# Reading an Interface Swap by Swap: A Nanobody on a Phage Protein

## The surface and the starting binder

The surface covered by the binder in this exercise is a mixed one. Strands supply greasy side chains, an arginine and several backbone positions open to hydrogen bonding. Beside them lie an acidic loop and a short helical stretch that carries two more acids. The target is a putative phage protein from Xenorhabdus bovienii, and the sequence shown may be only one domain of it. The binder is a nanobody, a single antibody domain, which met this surface through its second and third loops, CDR2 and CDR3.

Structures and outcomes here were all computed, not measured: each effect came from a structure prediction model's score for the interface, and no experiment has confirmed any of them.

Target sequence: MKSLTLTIQKIIDIAKFAGLHIENQEIDTNAEFIIRKDVDVLQDDGSVYTGLVVFDAEYPEEGAMPIE

Starting binder sequence: QVQLQESGGGLVQAGGSLRLSCAASGRTSSIKGMGWFRKAPGKEREFVAAIIWSGSSPYYADSVKGRFAFSRDNAKNTVYLQMNSLKPEDTAVYYCVADTSSNMVLTLADFLQYWGQGTQVTVSS

A model of the two together, with the target as the first chain:
């Protein structure tokens, strides 16, 4: 499996399960983020991260966040 | 926005050298790094080399390390790729790319917004 898709609603559900209080926001909870493995990212300090990243499925060009 | 213009491609015999150039124009102050990808027939676009401006040295794909040298003209928004010891496997369209985000994804071409039109490099045996 190369990727996992999460809606914003699922992200909220995970945060609440972890004990966080999430106030209602007027956002599209069906918007999707993708977690993808084996991604190489050249970072600001010149080092290369290889691992899981998360990114906006609609706008991947806006960047990916390492999550390990 | 950012525009990228490559030059320097051509036909060369195996073992030869070529130097590619890429000039950036437009909102160049937003650029955080630049790099090169390539596309060979029947293959996905693949990373070749890149540098982040805040970093100290370029990063290379394993297939080109030791043979290719990436450099930047400090006075201009221009980068170069010196390609030595060329092999037929290096035959591809070479694309200049620019990054305006804080992190540059190397393994997925869809993450790069700014691409040049490409320059053909053909290495004959």
């Amino acid at each position: 499996m190369k990727s996992l898709t999460l809606t914003i609603q699922k992200i909220i559900d995970i945060a609440k399960f972890a004990g966080l209080h999430i106030e209602n926001q007027e956002i599209d909870t069906n918007a999707e983020f993708i977690i993808r493995k084996d991604v190489d990212v050249l970072q600001d300090d010149g080092s290369v991260y290889t691992g899981l990243v998360v990114f906006d499925a609609e706008y991947p060009e806006e960047g990916a966040m390492p999550i390990e | 926005q950012v525009q990228l213009q490559e030059s320097g491609g051509g036909l060369v015999q195996a073992g030869g050298s070529l130097r590619l150039s890429c000039a950036a124009s437009g909102r160049t102050s937003s650029i955080k790094g630049m790099g090169w990808f390539r596309k060979a027939p029947g293959k996905e676009r693949e990373f070749v080399a890149a540098i982040i401006w805040s970093g100290s040295s370029p990063y290379y794909a394993d297939s080109v390390k030791g043979r290719f040298a990436f450099s930047r003209d400090n006075a201009k928004n221009t980068v170069y790729l010196q390609m030595n010891s060329l092999k037929p496997e290096d035959t591809a369209v070479y694309y200049c790319v620019a990054d305006t985000s804080s992190n540059m994804v190397l393994t997925l071409a869809d993450f790069l917004q700014y691409w040049g039109q490409g320059t053909q490099v053909t290495v004959s045996s």

Residues are numbered sequentially along each chain, not by an antibody numbering scheme.

In the starting model, CDR2 lay over the target's acidic loop. Binder Ile52 packed on target Leu42 and Asp44, the side chain of binder Ser54 hydrogen-bonded to the backbone of target Asp44, and binder Tyr59 packed on target Val48. CDR3 ran along a target strand. The backbones of binder Met104 and Leu106 paired with those of target Leu42 and Asp40, and the side chain of binder Thr107 hydrogen-bonded to the backbone of Asp40. Binder Leu108 packed on target Arg36 and Val39. Further along, binder Phe111 packed on target Phe55, Pro60, Gly63 and Ala64.

Each step below tested one or two swaps against the incumbent, the best design so far. A swap was kept only if it was predicted to improve on that design.

## Step 1: Gln113→Glu

This swap put a negative charge near the end of CDR3. Binding strength for the Gln113→Glu variant seemed, by prediction, level with the incumbent's, so the starting design stayed in place. Gln113 had made only slight contact with target Glu61, and Glu113 had no steady partner on the target. Two negative charges tend to repel, which may explain the lost contact; with so little there to lose, a level result is unsurprising.

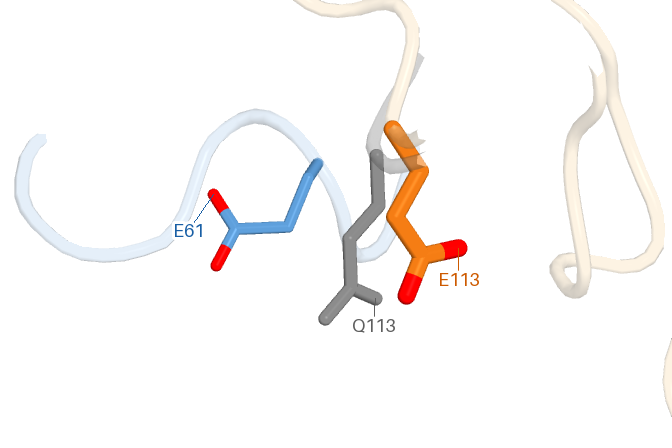
Close-up of Gln113→Glu, with the old binder side chain in gray, the new one in orange and target Glu61 in blue. The close-ups each come from a single predicted structure, whose polar contacts are dashed; the text follows the consensus of the predictions, so the two can differ.

## Step 2: Gln113→His

The same position next received a ring that can carry a positive charge. The model said that Gln113→His left the interface with the target intact, and the incumbent was unchanged. Like glutamate, His113 found no steady contact, although target Glu61 was nearby. The likely reading is that this position contributed little to the predicted binding at this stage.

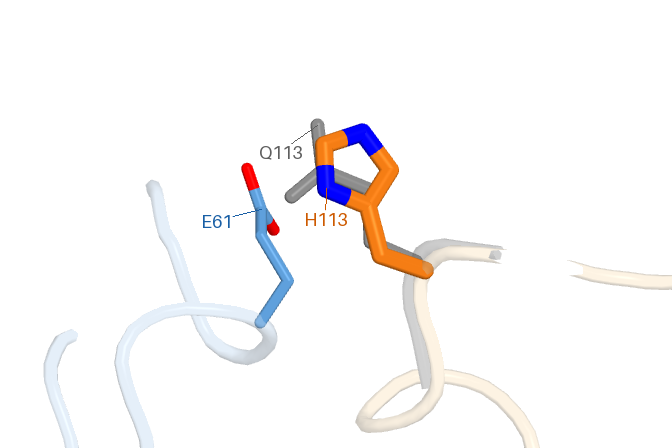
Close-up of Gln113→His, with target Glu61 shown.

## Step 3: Met104→Leu

Here one greasy side chain replaced another in the middle of CDR3. Following Met104→Leu, the binder was predicted to bind the target less tightly, and methionine was retained. In the incumbent, the backbone of Met104 hydrogen-bonded with that of target Leu42. The model could not place the leucine variant with confidence, so its contacts cannot be compared and the cause remains open.

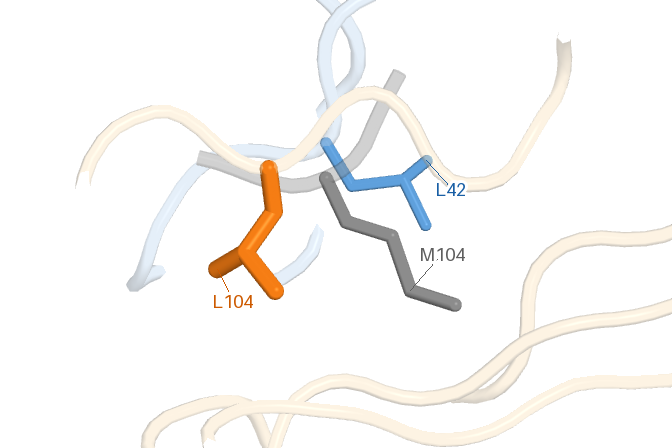
Close-up of Met104→Leu, with target Leu42 shown.

## Step 4: Leu108→Met

This was another exchange of greasy side chains, further along CDR3. Following Leu108→Met, the modelled binder–target complex showed unchanged binding, and leucine stayed. Both side chains packed on target Arg36 and Val39. They are similar in size and both nonpolar, which probably accounts for the even result.

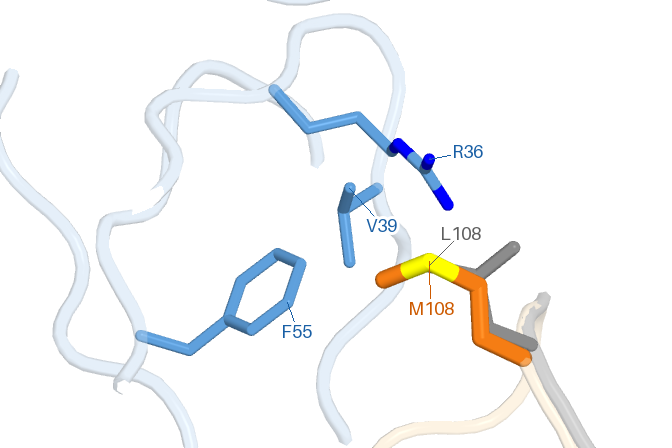
Close-up of Leu108→Met, with target Arg36, Val39 and Phe55 shown.

## Step 5: Leu108→Tyr

The same position now received a large aromatic side chain. Binding strength for the Leu108→Tyr variant seemed higher than for the incumbent, again as a prediction, and Tyr108 was carried forward. It kept the packing on target Arg36 and Val39 and added target Met1. Next to it, binder Thr107 shifted its packing from target Asp40 to Val39. A plausible reason for the gain is size: tyrosine offers more surface to pack against than leucine or methionine.

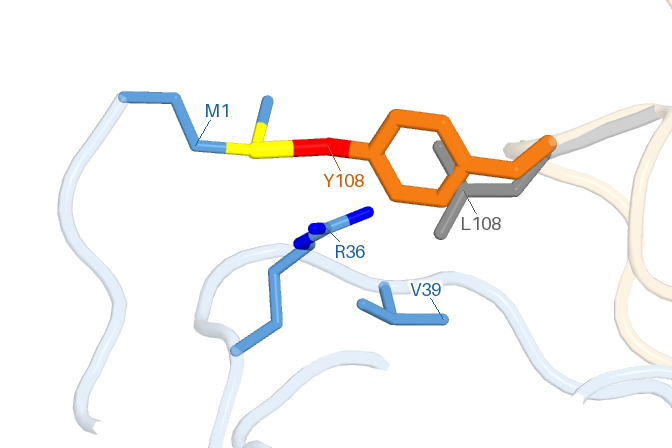
Close-up of Leu108→Tyr, with target Met1, Arg36 and Val39 shown.

## Step 6: Ile52→Arg

In CDR2, a long, positively charged side chain replaced a greasy one. The model said that Ile52→Arg strengthened the interface with the target, and the variant became the incumbent. Ile52 had packed on target Leu42 and Asp44. Arg52 held both, reached target Gln43 and formed a salt bridge with Asp44. In CDR3, the side chain of binder Asn103 gained a hydrogen bond to the backbone of target Ala64, and binder Met104 now packed on target Leu42. The pairing of opposite charges is the simplest explanation, since isoleucine cannot provide it.

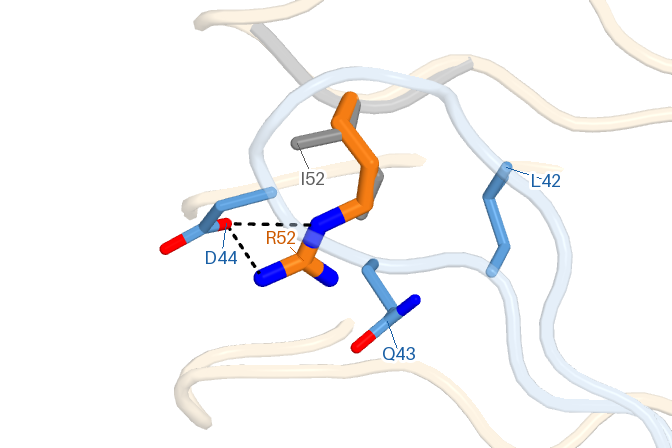
Close-up of Ile52→Arg, with target Leu42, Gln43 and Asp44 shown.

## Step 7: Met104→Leu

This swap was tried again, now alongside Tyr108 and Arg52. Following Met104→Leu, the binder was again predicted to bind less tightly than the incumbent, and Met104 stayed. This time the model placed the leucine clearly. It kept both the backbone hydrogen bond with target Leu42 and the packing on that residue. The listed contacts therefore do not explain the drop.

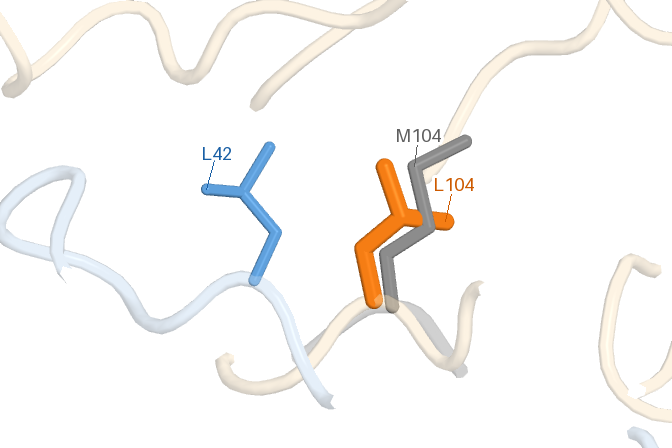
Close-up of Met104→Leu, with target Leu42 shown.

## Step 8: Met104→Gln with Thr107→His

Two CDR3 swaps were made together, bringing in a polar side chain at 104 and a larger ring at 107. Following Met104→Gln and Thr107→His, the predicted complex showed impaired binding, and neither was kept. Gln104 retained the backbone hydrogen bond with target Leu42 but lost the packing on it. His107 hydrogen-bonded to target Asp40 itself, where the threonine side chain had bonded to that residue's backbone, and it no longer packed on target Val39. Elsewhere, binder Asn103 lost its hydrogen bond to target Ala64. Replacing a greasy side chain with a polar one beside a leucine may have cost something, but the pair cannot be separated from this step.

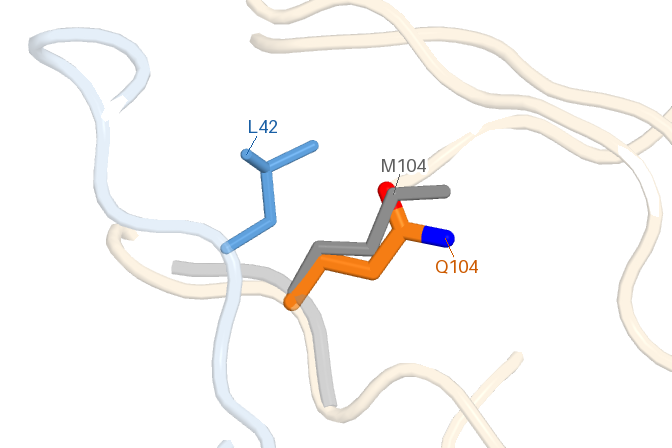
Close-up of Met104→Gln, with target Leu42 shown.

## Step 9: Gly55→Ala with Ser101→Thr

Another pair followed, each swap adding a methyl group: one in CDR2, one in CDR3. Binding strength for the Gly55→Ala, Ser101→Thr variant seemed higher than for the incumbent in the model, and both swaps were carried forward together. The direct contacts did not obviously foretell this. Gly55 had shared a backbone hydrogen bond with target Asp44, whereas Ala55 only grazed target Asp44, Asp45 and Gly46. Thr101, like Ser101, touched the target lightly. The gains lay nearby in CDR3: binder Ser102 hydrogen-bonded to target Asp44, Asn103 packed on target Pro66, and Val105 packed on target Val39. Which swap mattered, or whether both did, remains unknown.

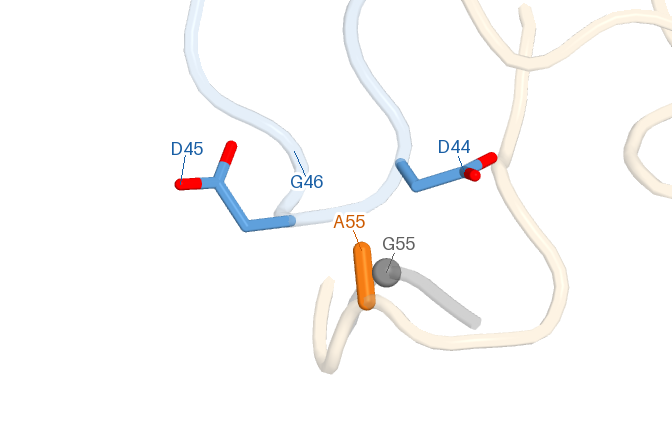
Close-up of Gly55→Ala, with target Asp44, Asp45 and Gly46 shown.

## Step 10: Arg52→Asn

This swap replaced the charged CDR2 side chain with a shorter, neutral one. The model said that Arg52→Asn weakened the interface with the target, and Arg52 stayed. The asparagine side chain hydrogen-bonded to the backbones of target Leu42 and Gln43 and still packed on Leu42 and Asp44. It lost the salt bridge with Asp44, however, and hydrogen bonds from binder Ser54, Ser102 and Asn103 disappeared as well. The likely lesson is that neutral polar contacts did not make up for the lost charge pairing.

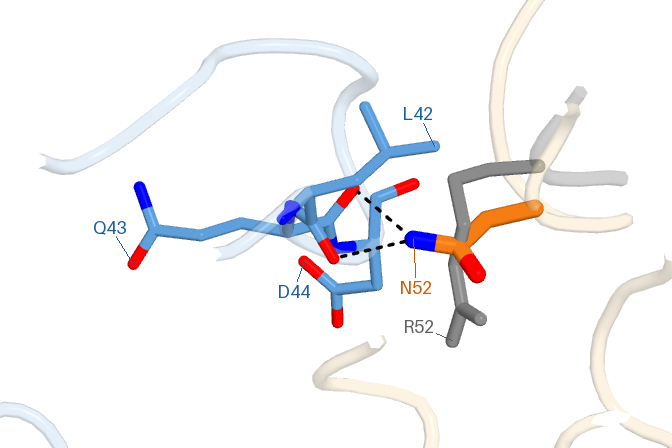
Close-up of Arg52→Asn, with target Leu42, Gln43 and Asp44 shown.

## Step 11: Met104→Ile

Position 104 received a greasy side chain branched close to the backbone. Following Met104→Ile, the binder was predicted to bind the target less tightly, so methionine remained. Ile104 itself kept the backbone hydrogen bond and the packing with target Leu42. Around it, binder Ser102 lost its hydrogen bond to target Asp44, while Asn103 and Val105 lost their packing on target Pro66 and Val39. Binder Tyr108 gained a hydrogen bond to target Lys2. The neighboring losses fit the weaker prediction, though they do not show why isoleucine caused them.

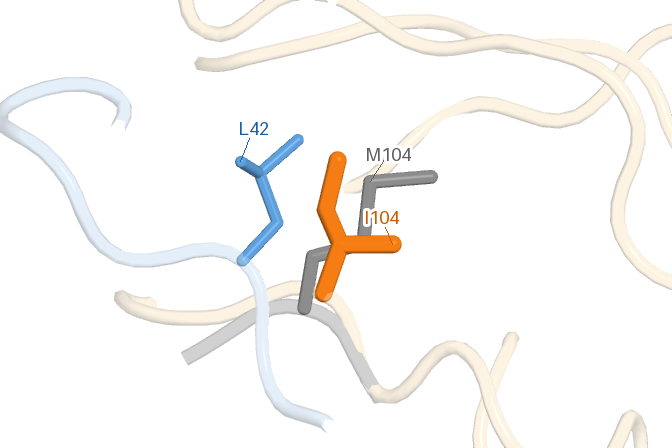
Close-up of Met104→Ile, with target Leu42 shown.

## Step 12: Thr107→Ala

This swap cut a CDR3 side chain back to a single methyl group. Following Thr107→Ala, the modelled complex showed severely impaired binding, a large drop from the incumbent, and Thr107 stayed. Its side chain had hydrogen-bonded to the backbone of target Asp40 and packed on target Val39. Ala107 made only light contact with Asp40. Binder Tyr108 did pick up packing on Val39, evidently too little to compensate. Alanine has no hydroxyl group, so losing that hydrogen bond is a probable cause.

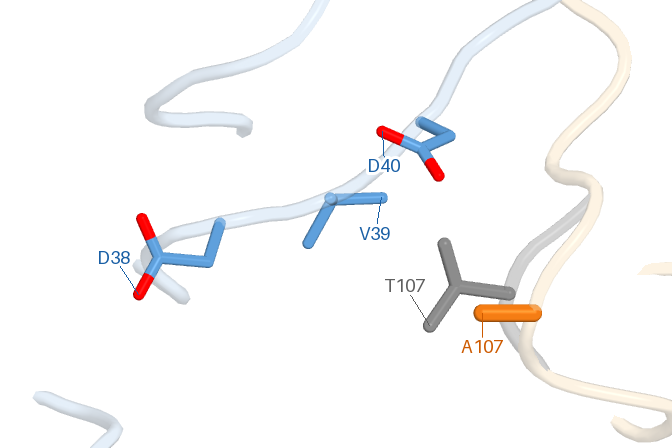
Close-up of Thr107→Ala, with target Asp38, Val39 and Asp40 shown.

## Step 13: Phe111→Leu

Near the end of CDR3, a smaller, nonaromatic side chain replaced a ring. Binding strength for the Phe111→Leu variant seemed level with the incumbent's in the prediction, and phenylalanine was kept. Leu111 held the packing on target Phe55 and Pro60 but gave up Ala64. Binder Tyr108 gained packing on target Val39, which may have offset the loss.

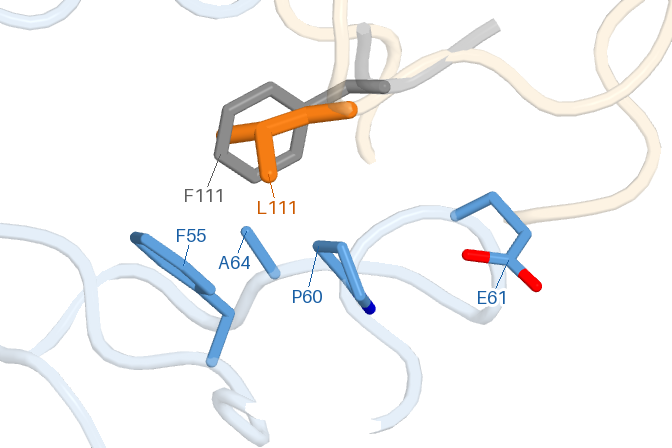
Close-up of Phe111→Leu, with target Phe55, Pro60, Glu61 and Ala64 shown.

## Step 14: Phe111→Met

The same ring was then replaced by a long, flexible, greasy chain. The model said that Phe111→Met strengthened the interface with the target, and Met111 joined the incumbent. Its listed contacts matched those of leucine: packing on target Phe55 and Pro60, none on Ala64, and the same gain by Tyr108 on Val39. The contacts therefore do not show why methionine came out ahead of leucine.

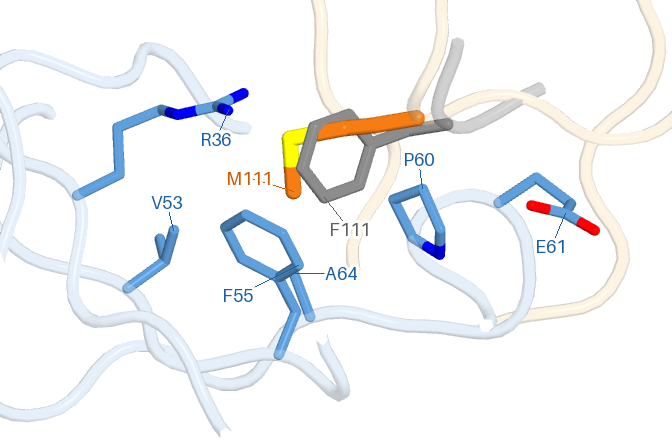
Close-up of Phe111→Met, with target Arg36, Val53, Phe55, Pro60, Glu61 and Ala64 shown.

## Step 15: Tyr108→Gln

A polar, nonaromatic side chain was placed where the tyrosine had been. Following Tyr108→Gln, the binder was predicted to bind the target less tightly, and Tyr108 stayed. The tyrosine had packed on target Lys2, Arg36 and Val39. Gln108 kept the last two and added a hydrogen bond to Arg36, but lost Lys2. Binder Thr107 also moved its packing from Val39 back to Asp40. Glutamine's smaller nonpolar surface probably made it a poorer fit, even with the new hydrogen bond.

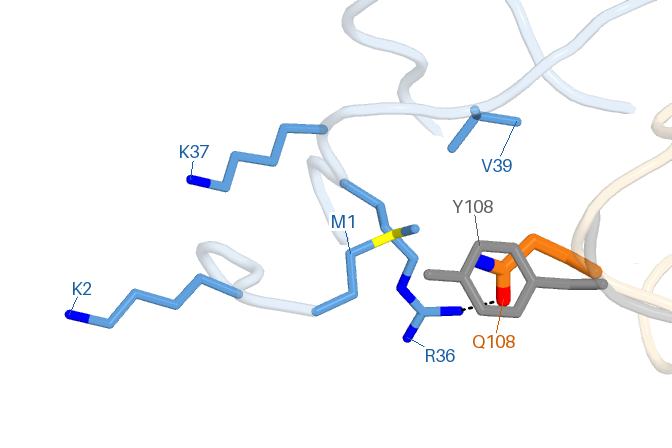
Close-up of Tyr108→Gln, with target Met1, Lys2, Arg36, Lys37 and Val39 shown.

## Step 16: Gln113→Tyr

Position 113 received a large aromatic side chain. Following Gln113→Tyr, the predicted complex showed unchanged binding, and glutamine was kept. By now Gln113 packed on target Glu61; Tyr113 did so too and added Pro60. Other contacts were exchanged around it. Binder Thr101 packed on target Gly63, and the backbone of Ser102 bonded with that of target Asp44, but Met111 left Pro60 for Arg36 and Thr107 lost its packing on Val39. These gains and losses may have roughly cancelled.

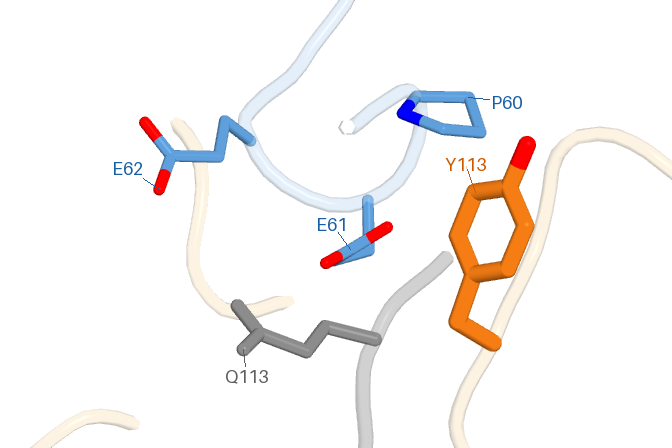
Close-up of Gln113→Tyr, with target Pro60, Glu61 and Glu62 shown.

## The design that emerged

The overall best was the incumbent from step 14. It carried Ile52→Arg, Gly55→Ala, Ser101→Thr, Leu108→Tyr and Phe111→Met, and its predicted binding was far better than that of the starting design.

Final binder sequence: QVQLQESGGGLVQAGGSLRLSCAASGRTSSIKGMGWFRKAPGKEREFVAAIRWSASSPYYADSVKGRFAFSRDNAKNTVYLQMNSLKPEDTAVYYCVADTTSNMVLTYADMLQYWGQGTQVTVSS

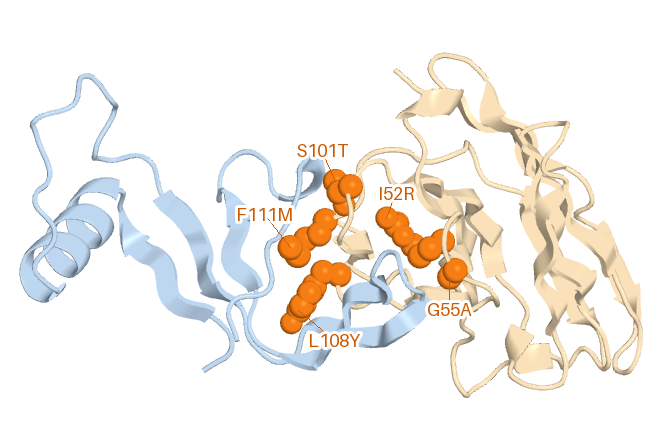
The whole final complex, with the target in pale blue, the binder in pale orange and the side chains that differ from the start as orange spheres.

## What this target wants from a binder

The predictions favor a positively charged side chain at binder position 52, facing target Asp44. Arginine was preferred to both isoleucine and asparagine, so neither greasy packing nor neutral hydrogen bonding seemed an adequate substitute.

At position 107, they favor keeping threonine, whose side chain hydrogen-bonds to the backbone of target Asp40. Alanine brought a large predicted loss. Histidine also went with a loss, but only in company with another swap.

At position 108, a broad aromatic side chain suits target Arg36 and Val39. Tyrosine was preferred to leucine and glutamine, and methionine did no better than leucine.

Position 104 favors methionine. Leucine, tried twice, and isoleucine were both predicted to be worse, as was glutamine when paired with histidine at 107. Being greasy is not enough here, and the contacts do not reveal what else is needed.

At position 111, facing target Phe55 and Pro60, a greasy side chain works, with methionine favored over phenylalanine and leucine for reasons the contacts leave open. Position 113 is tolerant: acidic, basic and aromatic replacements all came out level with glutamine. Alanine at 55 and threonine at 101 are favored only as a pair.

The main things to avoid are removing the charge at 52, trimming the side chain at 107, and assuming that a preserved contact means preserved binding. Position 104 shows how a variant can keep its own contacts and still be predicted to bind less well.